Scientist: The target is muconolactone D-isomerase from Pseudonocardiaceae: MNYLVTGTPTGRLLDLPADDRDALMAREREVATALISGGVIVWMWRLPDTDTSVTVWDAESTEALTAHLESLPVFPYTDVEVTELAAHPAFPAPLHAAPRG

The starting binder is a 94-residue minibinder: SFGSEEDLSEEDMEIAREIAEKLEEAESRDSVVLIFANAVVNYEAETVLKIRDYLMEKLEELIEEEEDPERREMLEETYEIVERMFDALEELQQ

Structure prediction before any mutation:
Amino acid sequence: MNYLVTGTPTGRLLDLPADDRDALMAREREVATALISGGVIVWMWRLPDTDTSVTVWDAESTEALTAHLESLPVFPYTDVEVTELAAHPAFPAPLHAAPRG
Amino acid sequence: SFGSEEDLSEEDMEIAREIAEKLEEAESRDSVVLIFANAVVNYEAETVLKIRDYLMEKLEELIEEEEDPERREMLEETYEIVERMFDALEELQQ
């Protein structure tokens, strides 16, 4: 199943000492890399001029999605909204499908 | 190079065995990815990278020894996912 996830950093993230925030973000990149390479995060964008992320996830259930979100180091510092997605009748192919050459 | 048994501390070997046991029992892609992601969170990328060779070799042994075709197929999927995740993590550390 696909999920739309928006994540907005809270002020608590910015309030971290710079070294702690840098270490957290380095760890975040490592975990996100695992989720991307594992096929759980399919698309990742940021809203322009903000730190808000917009991502599409492929998880077997909402429960699995929640476990993946909670594994992210930034999760305690992020306001998250989740919306389940379904295939649109006009565009039945998955958005994350690799092009076929 | 990372991951040889000759280079692993007792602590690293305990971590490696724990992760290998979880991966052996994983029944879905999501479980495999979550096990790996949690390992990165709990032990840091540097430690996880050290155990690559041990984990990949252990998965190969499990695949060779598995007699049930469905379980073997899941282990093969686990191997491919874990290999991809290690490749990506190593590339990130460059």
């Amino acid at each position: 199943m696909n999920y739309l996830v928006t994540g907005t950093p809270t002020g608590r993230l910015l309030d971290l000492p710079a070294d702690d925030r840098d270490a957290l973000m380095a760890r975040e990149r490592e975990v996100a890399t695992a989720l991307i390479s594992g096929g759980v995060i399919v698309w990742m964008w940021r809203l322009p001029d903000t730190d808000t992320s917009v991502t599409v996830w492929d998880a077997e259930s909402t429960e699995a999605l929640t476990a993946h979100l909670e594994s992210l180091p930034v999760f305690p510092y992020t306001d998250v909204e989740v919306t389940e997605l379904a295939a649109h009748p006009a565009f039945p192919a998955p958005l994350h499908a690799a092009p076929r050459g | 190079s990372f991951g040889s048994e000759e280079d692993l501390s007792e602590e690293d070997m305990e971590i490696a065995r724990e992760i290998a046991e979880k991966l052996e029992e994983a029944e879905s892609r999501d479980s495999v990815v979550l096990i790996f992601a949690n390992a990165v969170v709990n032990y840091e990328a540097e430690t996880v990278l050290k155990i690559r060779d041990y984990l990949m070799e252990k998965l190969e042994e499990l695949i060779e020894e598995e007699e049930d075709p469905e379980r073997r197929e899941m282990l093969e999927e686990t191997y491919e996912i874990v290999e991809r995740m290690f490749d990506a993590l190593e590339e990130l550390q460059q």

Where does it sit?

Colleague: Its second and fourth helices cover the target's helical stretch from R29 to G38, with the second also reaching target G39, V40, D58, E60 and the helix carrying H68. All structures and binding effects here are computed, not measured.

Scientist: Each variant mutates the reference, the best binder so far. Take V to K at position 41, Y to H at 43 and M to Q at 85. V41 touches target V31, Y43 has no steady partner, and M85 lies against target A34, S37 and G38. True or false: binding changes very little.

Colleague: False; predicted binding deteriorates sharply. No reliable bound arrangement emerges, so the three mutations can't be judged separately.

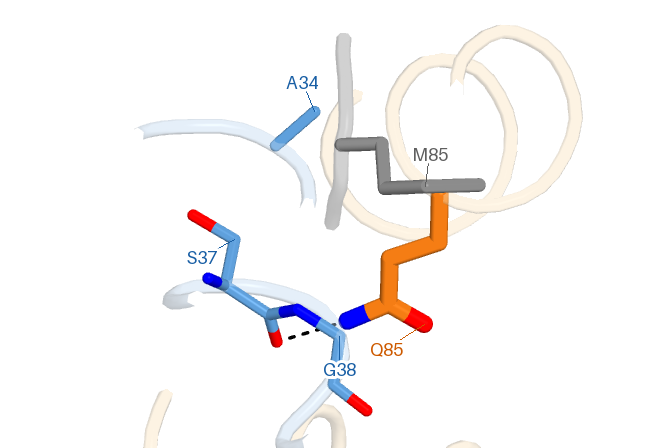
M to Q at position 85 beside target A34, S37 and G38, with the old side chain gray, the new one orange and target residues blue. Dashes in these pictures mark polar contacts in a single prediction; the discussion ignores those that don't recur across predictions.

Scientist: Could V to Y at position 33 with I to T at 81 give a tighter hold? V33 nestles among target L35, G38, V40 and H68, while I81 grazes target G38.

Colleague: No, a much looser hold is predicted, with the placement uncertain. Tyrosine may be too bulky for valine's niche.

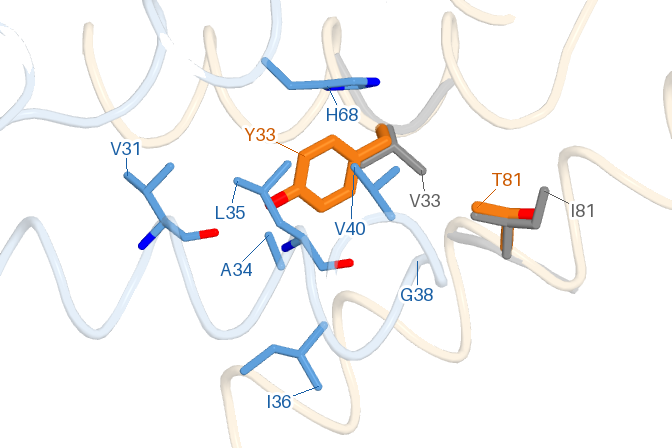
V to Y at position 33 and I to T at 81, overlaid on the earlier pose near target L35, G38, V40 and H68.

Scientist: Is V to S at that same position 33 favourable or unfavourable, alongside E to D at 44, a loop residue with no steady contact?

Colleague: Strongly unfavourable in the model, which finds no convincing fit. Small, polar serine probably covers that greasy patch poorly.

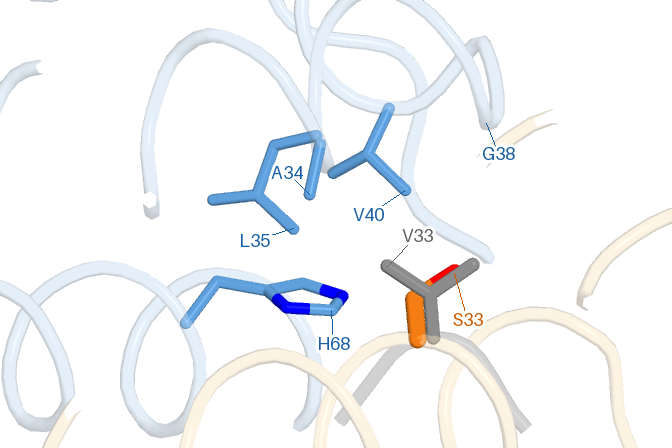
V to S at position 33, with target L35, G38, V40 and H68.

Scientist: Characterise S to T at position 28, R to K at 29 and E to D at 44. S28 hydrogen-bonds to target E60. Binder R29 bonds to the backbone of target G39 and D58 and touches target V40.

Colleague: Predicted binding suffers badly, and the docking is unclear. Lysine keeps the charge but may not bridge backbone groups as arginine's forked tip does.

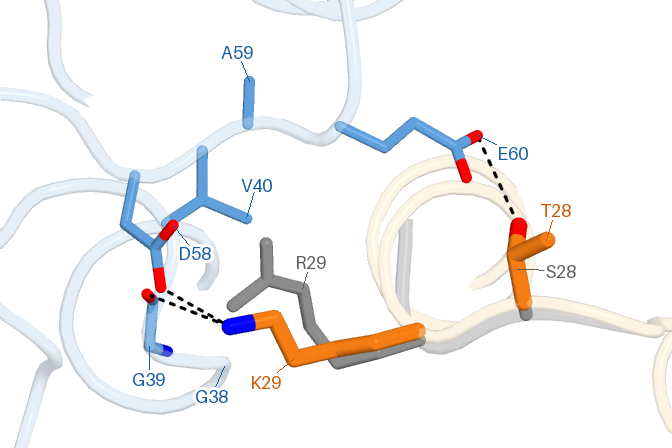
R to K at position 29 and S to T at 28, with target G39, V40, D58 and E60.

Scientist: Should I worry about L to F at position 34, A to K at 37 and A to M at 88? L34 rests on target A67 and H68. A37 skims target V31, L35 and S71, and A88 skims target T33 and S37.

Colleague: Yes, binding is predicted to worsen greatly, with no dependable placement. All three grow, so crowding is plausible.

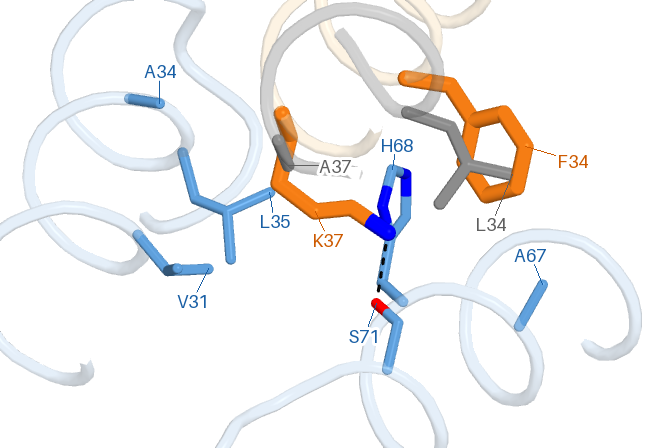
A to K at position 37 and L to F at 34, with target V31, L35, A67 and H68.

Scientist: Is binding gained or reduced with E to D at position 44, away from steady contact, and M to N at 85, against target A34, S37 and G38?

Colleague: Greatly reduced, by prediction. N85 hydrogen-bonds to target S37 and the G38 backbone, but methionine's snug contacts go, and binder R29 leaves target V40. D44 has no steady partner either. Asparagine may be too short to reach target A34.

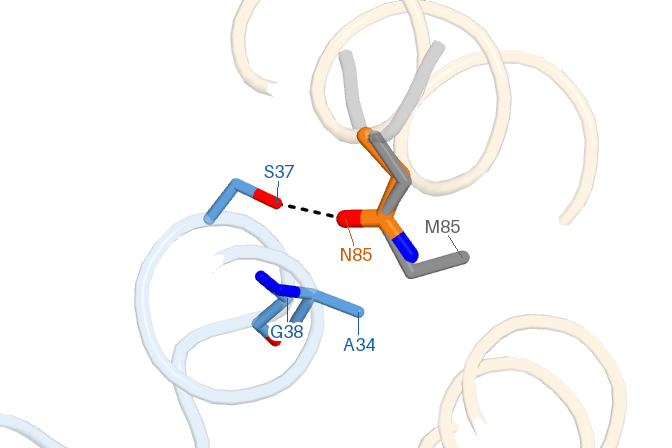
M to N at position 85, with target A34, S37 and G38.

Scientist: True or false: A to Y at position 37 with N to T at 38 matters little. Both lightly touch target S71, and A37 also brushes target V31 and L35.

Colleague: False; computed binding falls steeply, without a trustworthy pose. Alanine's light contact may reflect a narrow gap that tyrosine can't enter.

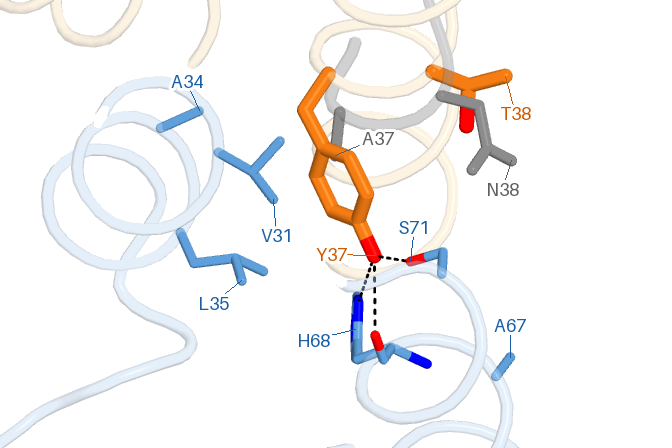
A to Y at position 37 and N to T at 38, with target V31, L35 and S71.

Scientist: Could D to E at position 30 with L to F at 92 tighten the hold? D30 touches target E60 and A64 and hydrogen-bonds to H68 and the E60 backbone, despite E60's like charge. L92 leans on target R29 and E30.

Colleague: No, the modelled hold is far looser and its geometry unresolved. Glutamate's extra carbon may misalign those bonds, or phenylalanine may fit poorly.

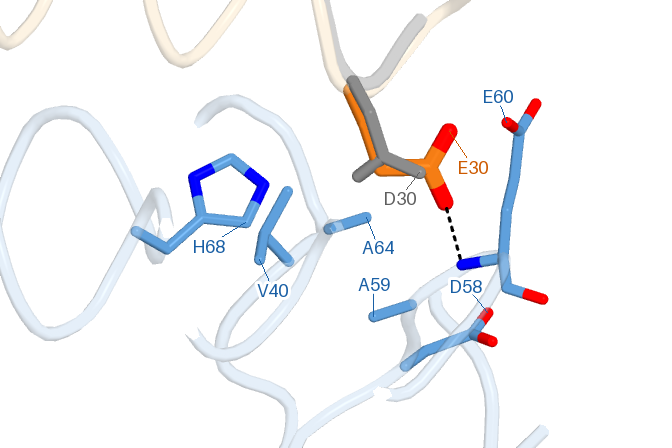
D to E at position 30, with target E60, A64 and H68.

Scientist: Favourable or unfavourable: D to S at position 30, V to Q at 33 and Q to L at 93? D30 bonds to target E60 and H68, V33 fills its niche, and Q93 hydrogen-bonds to target E30.

Colleague: Very unfavourable in the prediction, with no settled complex. Leucine's side chain can't hydrogen-bond and glutamine brings polarity to a greasy spot, but no mutation is isolated.

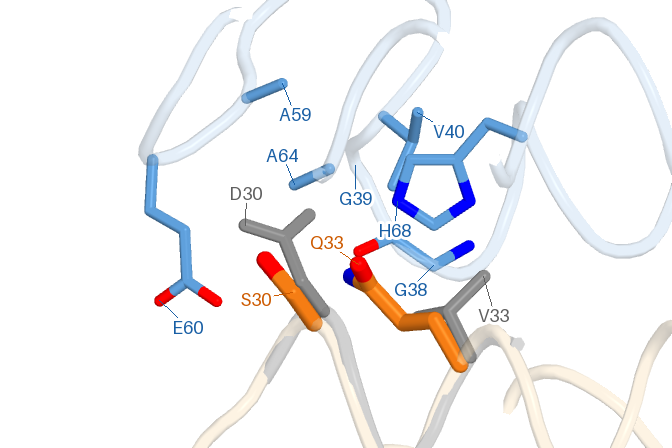
D to S at position 30 and V to Q at 33, overlaid on the earlier pose near target V40, E60 and H68.

Scientist: Characterise L to H at position 89 with L to S at 92. Both leucines lie against target E30, and L92 also meets target R29.

Colleague: Expected binding suffers heavily, and no clear pose remains. Even charged residues have hydrocarbon stems, which leucine probably covers better.

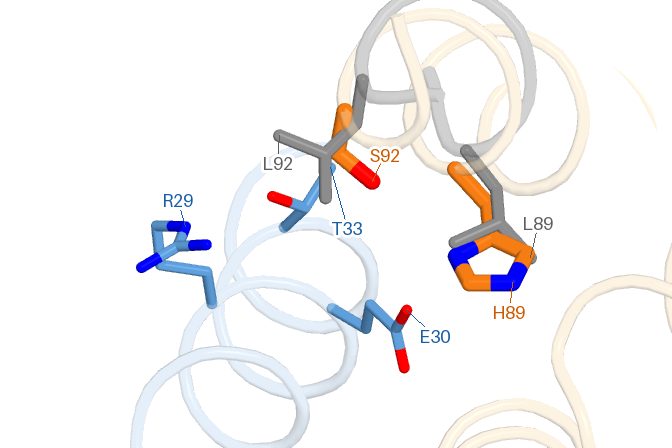
L to S at position 92 and L to H at 89, overlaid on the earlier pose near target R29, E30 and T33.

Scientist: Might V to A at position 33 with A to L at 37 wreck binding? Both sit by target L35, V33 closely and A37 loosely.

Colleague: Yes, a large loss is predicted, with the binder's position in doubt. Bulk apparently can't simply move one helical turn along.

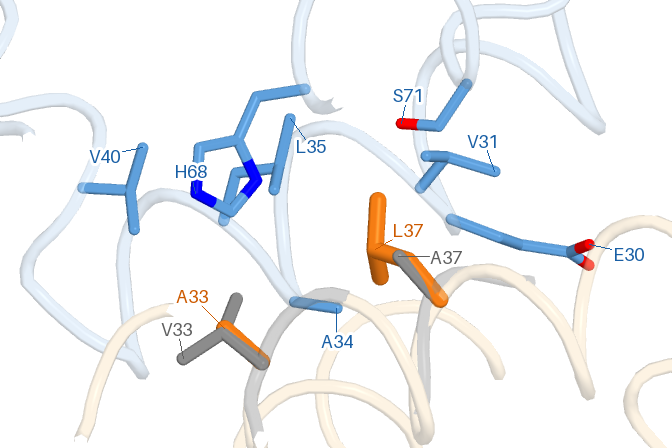
V to A at position 33 and A to L at 37, overlaid on the earlier pose near target V31, L35 and V40.

Scientist: Is binding gained or reduced with L to G at position 34 and M to Q at 85? L34 contacts target A67 and H68, and M85 covers target A34, S37 and G38.

Colleague: Gained, in the prediction, so this becomes the reference. Q85 hydrogen-bonds to the target A34 backbone and rests on S37, while G34 only brushes target H68. Binder D30 now touches target A59 and binder A37 settles against target L35, though binder R29 loses target V40 and V33 loses target H68. Glycine may let the helix reseat, and glutamine may reach where asparagine can't, but the credit can't be divided.

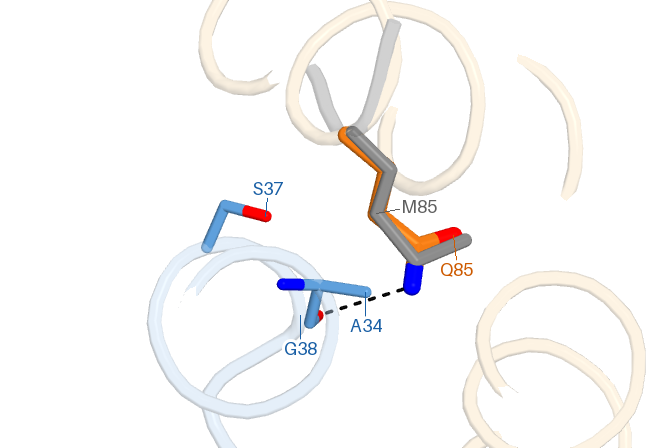
M to Q at position 85, with target A34, S37 and G38.

Scientist: True or false: little changes with S to N at position 4, S to T at 28 and V to K at 41. S4 has no steady contact, S28 hydrogen-bonds to target E60, and V41 touches target V31 and bonds through its backbone to target R27.

Colleague: False; predicted binding improves, and all three carry forward. K41 keeps target V31, touches S71 and hydrogen-bonds to the E70 and S71 backbone. T28 rests against target E60 without the bond, and N4 stays clear. Binder E44 gains a salt bridge to target R27, and D30 presses against target H68. Lysine's reach may help, yet K41, T28 and Q85 all appeared in poorly ranked variants too, so context seems to matter.

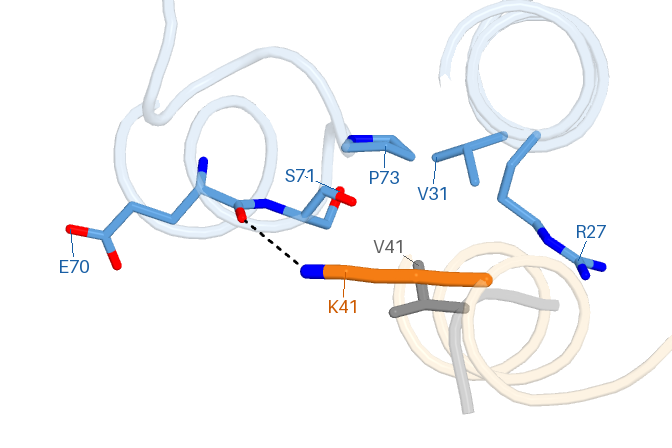
V to K at position 41, with target R27, V31, E70 and S71.

Scientist: Could D to S at position 30 with A to K at 88 tighten this new reference's hold? D30 bonds to target E60 and H68, and A88 grazes target T33 and S37.

Colleague: No, a much looser hold is computed. S30 still hydrogen-bonds to both partners and removes the like-charge pairing, but loses the close fit against target E60, A64 and H68. K88 lies on target S37. That lost fit or lysine's bulk may be responsible.

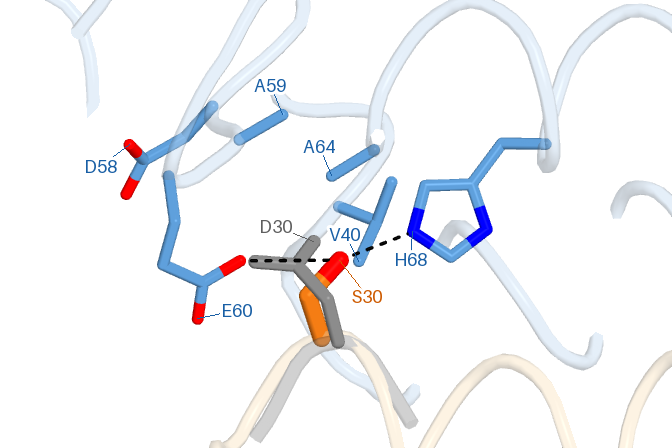
D to S at position 30, with target E60, A64 and H68.

Scientist: Favourable or unfavourable: F to H at position 36, A to F at 37 and V to K at 40? F36 touches target A34 and A37 touches target L35. Binder V40 meets target E30 and V31, its backbone bonding to R27.

Colleague: Highly unfavourable, as modelled, with no credible docking. Every enlargement at 37 has accompanied a loss, suggesting limited room.

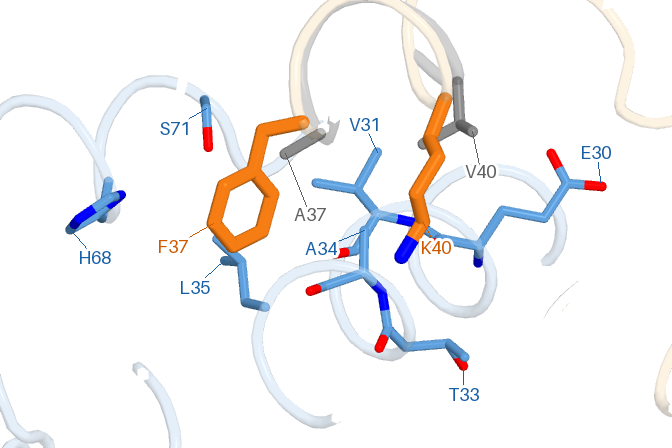
A to F at position 37 and V to K at 40, overlaid on the earlier pose near target E30, V31 and L35.

Scientist: Characterise D to V at position 30, R to T at 84 and Q to K at 93. D30 bonds to target E60 and H68, R84 bonds to the target S37 backbone, and Q93 now just skims target E30.

Colleague: Predicted binding suffers severely, leaving the pose undefined. Valine has no polar tip and threonine lacks arginine's reach, so two anchors probably go.

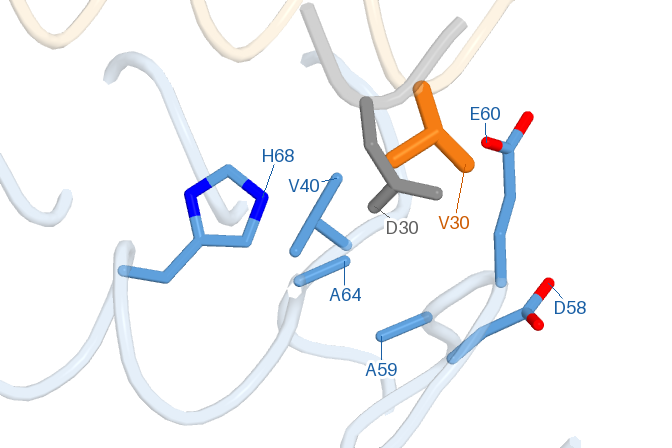
D to V at position 30, with target E60, A64 and H68.

Scientist: Should I worry about V to H at position 33 with A to H at 88? V33 contacts target L35, G38 and V40, and A88 lies near target T33 and S37.

Colleague: Yes, binding is expected to be far worse, with no firm placement. Polar rings may suit neither spot.

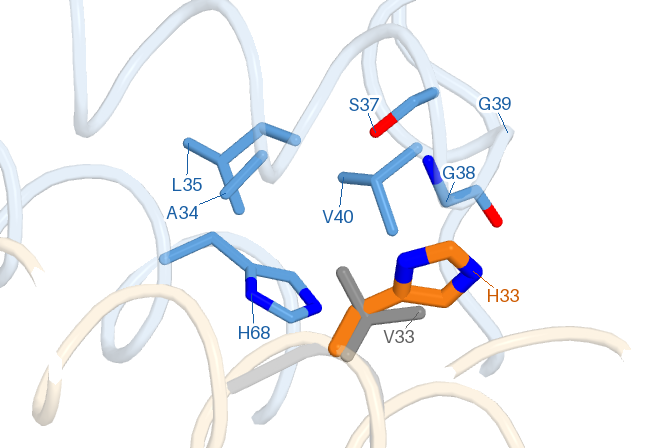
V to H at position 33, overlaid on the earlier pose near target L35, G38 and V40.

Scientist: Is binding gained or reduced with N to Q at position 38 and V to N at 40? N38 brushes target S71, and binder V40 contacts target R27, E30 and V31.

Colleague: Neither; it's predicted to be about unchanged, so the reference stays. Q38 still brushes target S71, while N40 keeps valine's contacts and adds a hydrogen bond to the target E30 backbone. Q85 gains contact with target A34 and a bond to S37. However, binder D30 loses its bond to target H68, F36 leaves target A34, and K41 no longer rests on target S71. These changes may cancel.

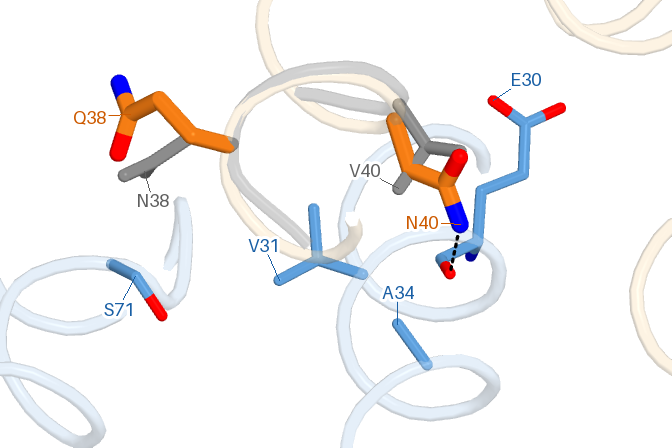
V to N at position 40 and N to Q at 38, with target E30, V31 and S71.

Scientist: Which design is best overall?

Colleague: The one carrying N4, T28, G34, K41 and Q85, confidently placed and predicted to bind far better than the start: SFGNEEDLSEEDMEIAREIAEKLEEAETRDSVVGIFANAVKNYEAETVLKIRDYLMEKLEELIEEEEDPERREMLEETYEIVERQFDALEELQQ

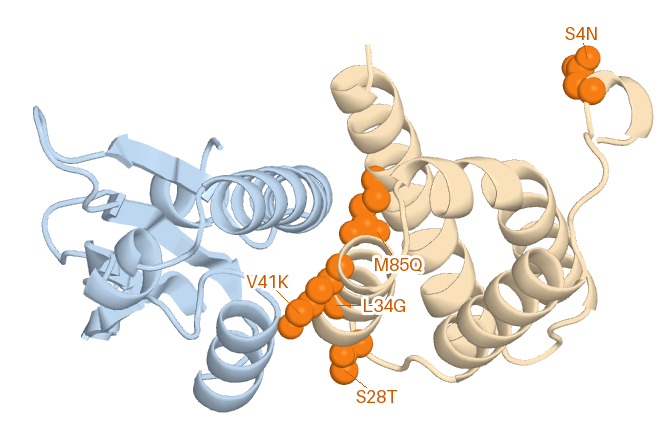
The final complex, with the target pale blue, the binder pale orange and side chains that differ from the start as orange spheres.

Scientist: What does this target want from a binder?

Colleague: The predictions favor a compact nonpolar core: binder V33 against target L35, G38 and V40, a small A37 beside target L35, and F36 on target A34. Binder L89 and L92 cover target E30, and position 40 seems to accept valine or asparagine.

Around that core, they favor polar side chains of the right length, often bonding to the target's backbone. Binder R29 reaches target G39 and D58, D30 holds target E60 and H68, and K41 reaches target E70 and S71. Binder R84 and Q85 bond to target S37 and A34 respectively, and E44 pairs with target R27.

They argue against replacing binder V33 or D30, enlarging A37 or A88, shortening E44, or making the leucine pair polar. Because mutations always come in groups, these position-by-position lessons remain inferences.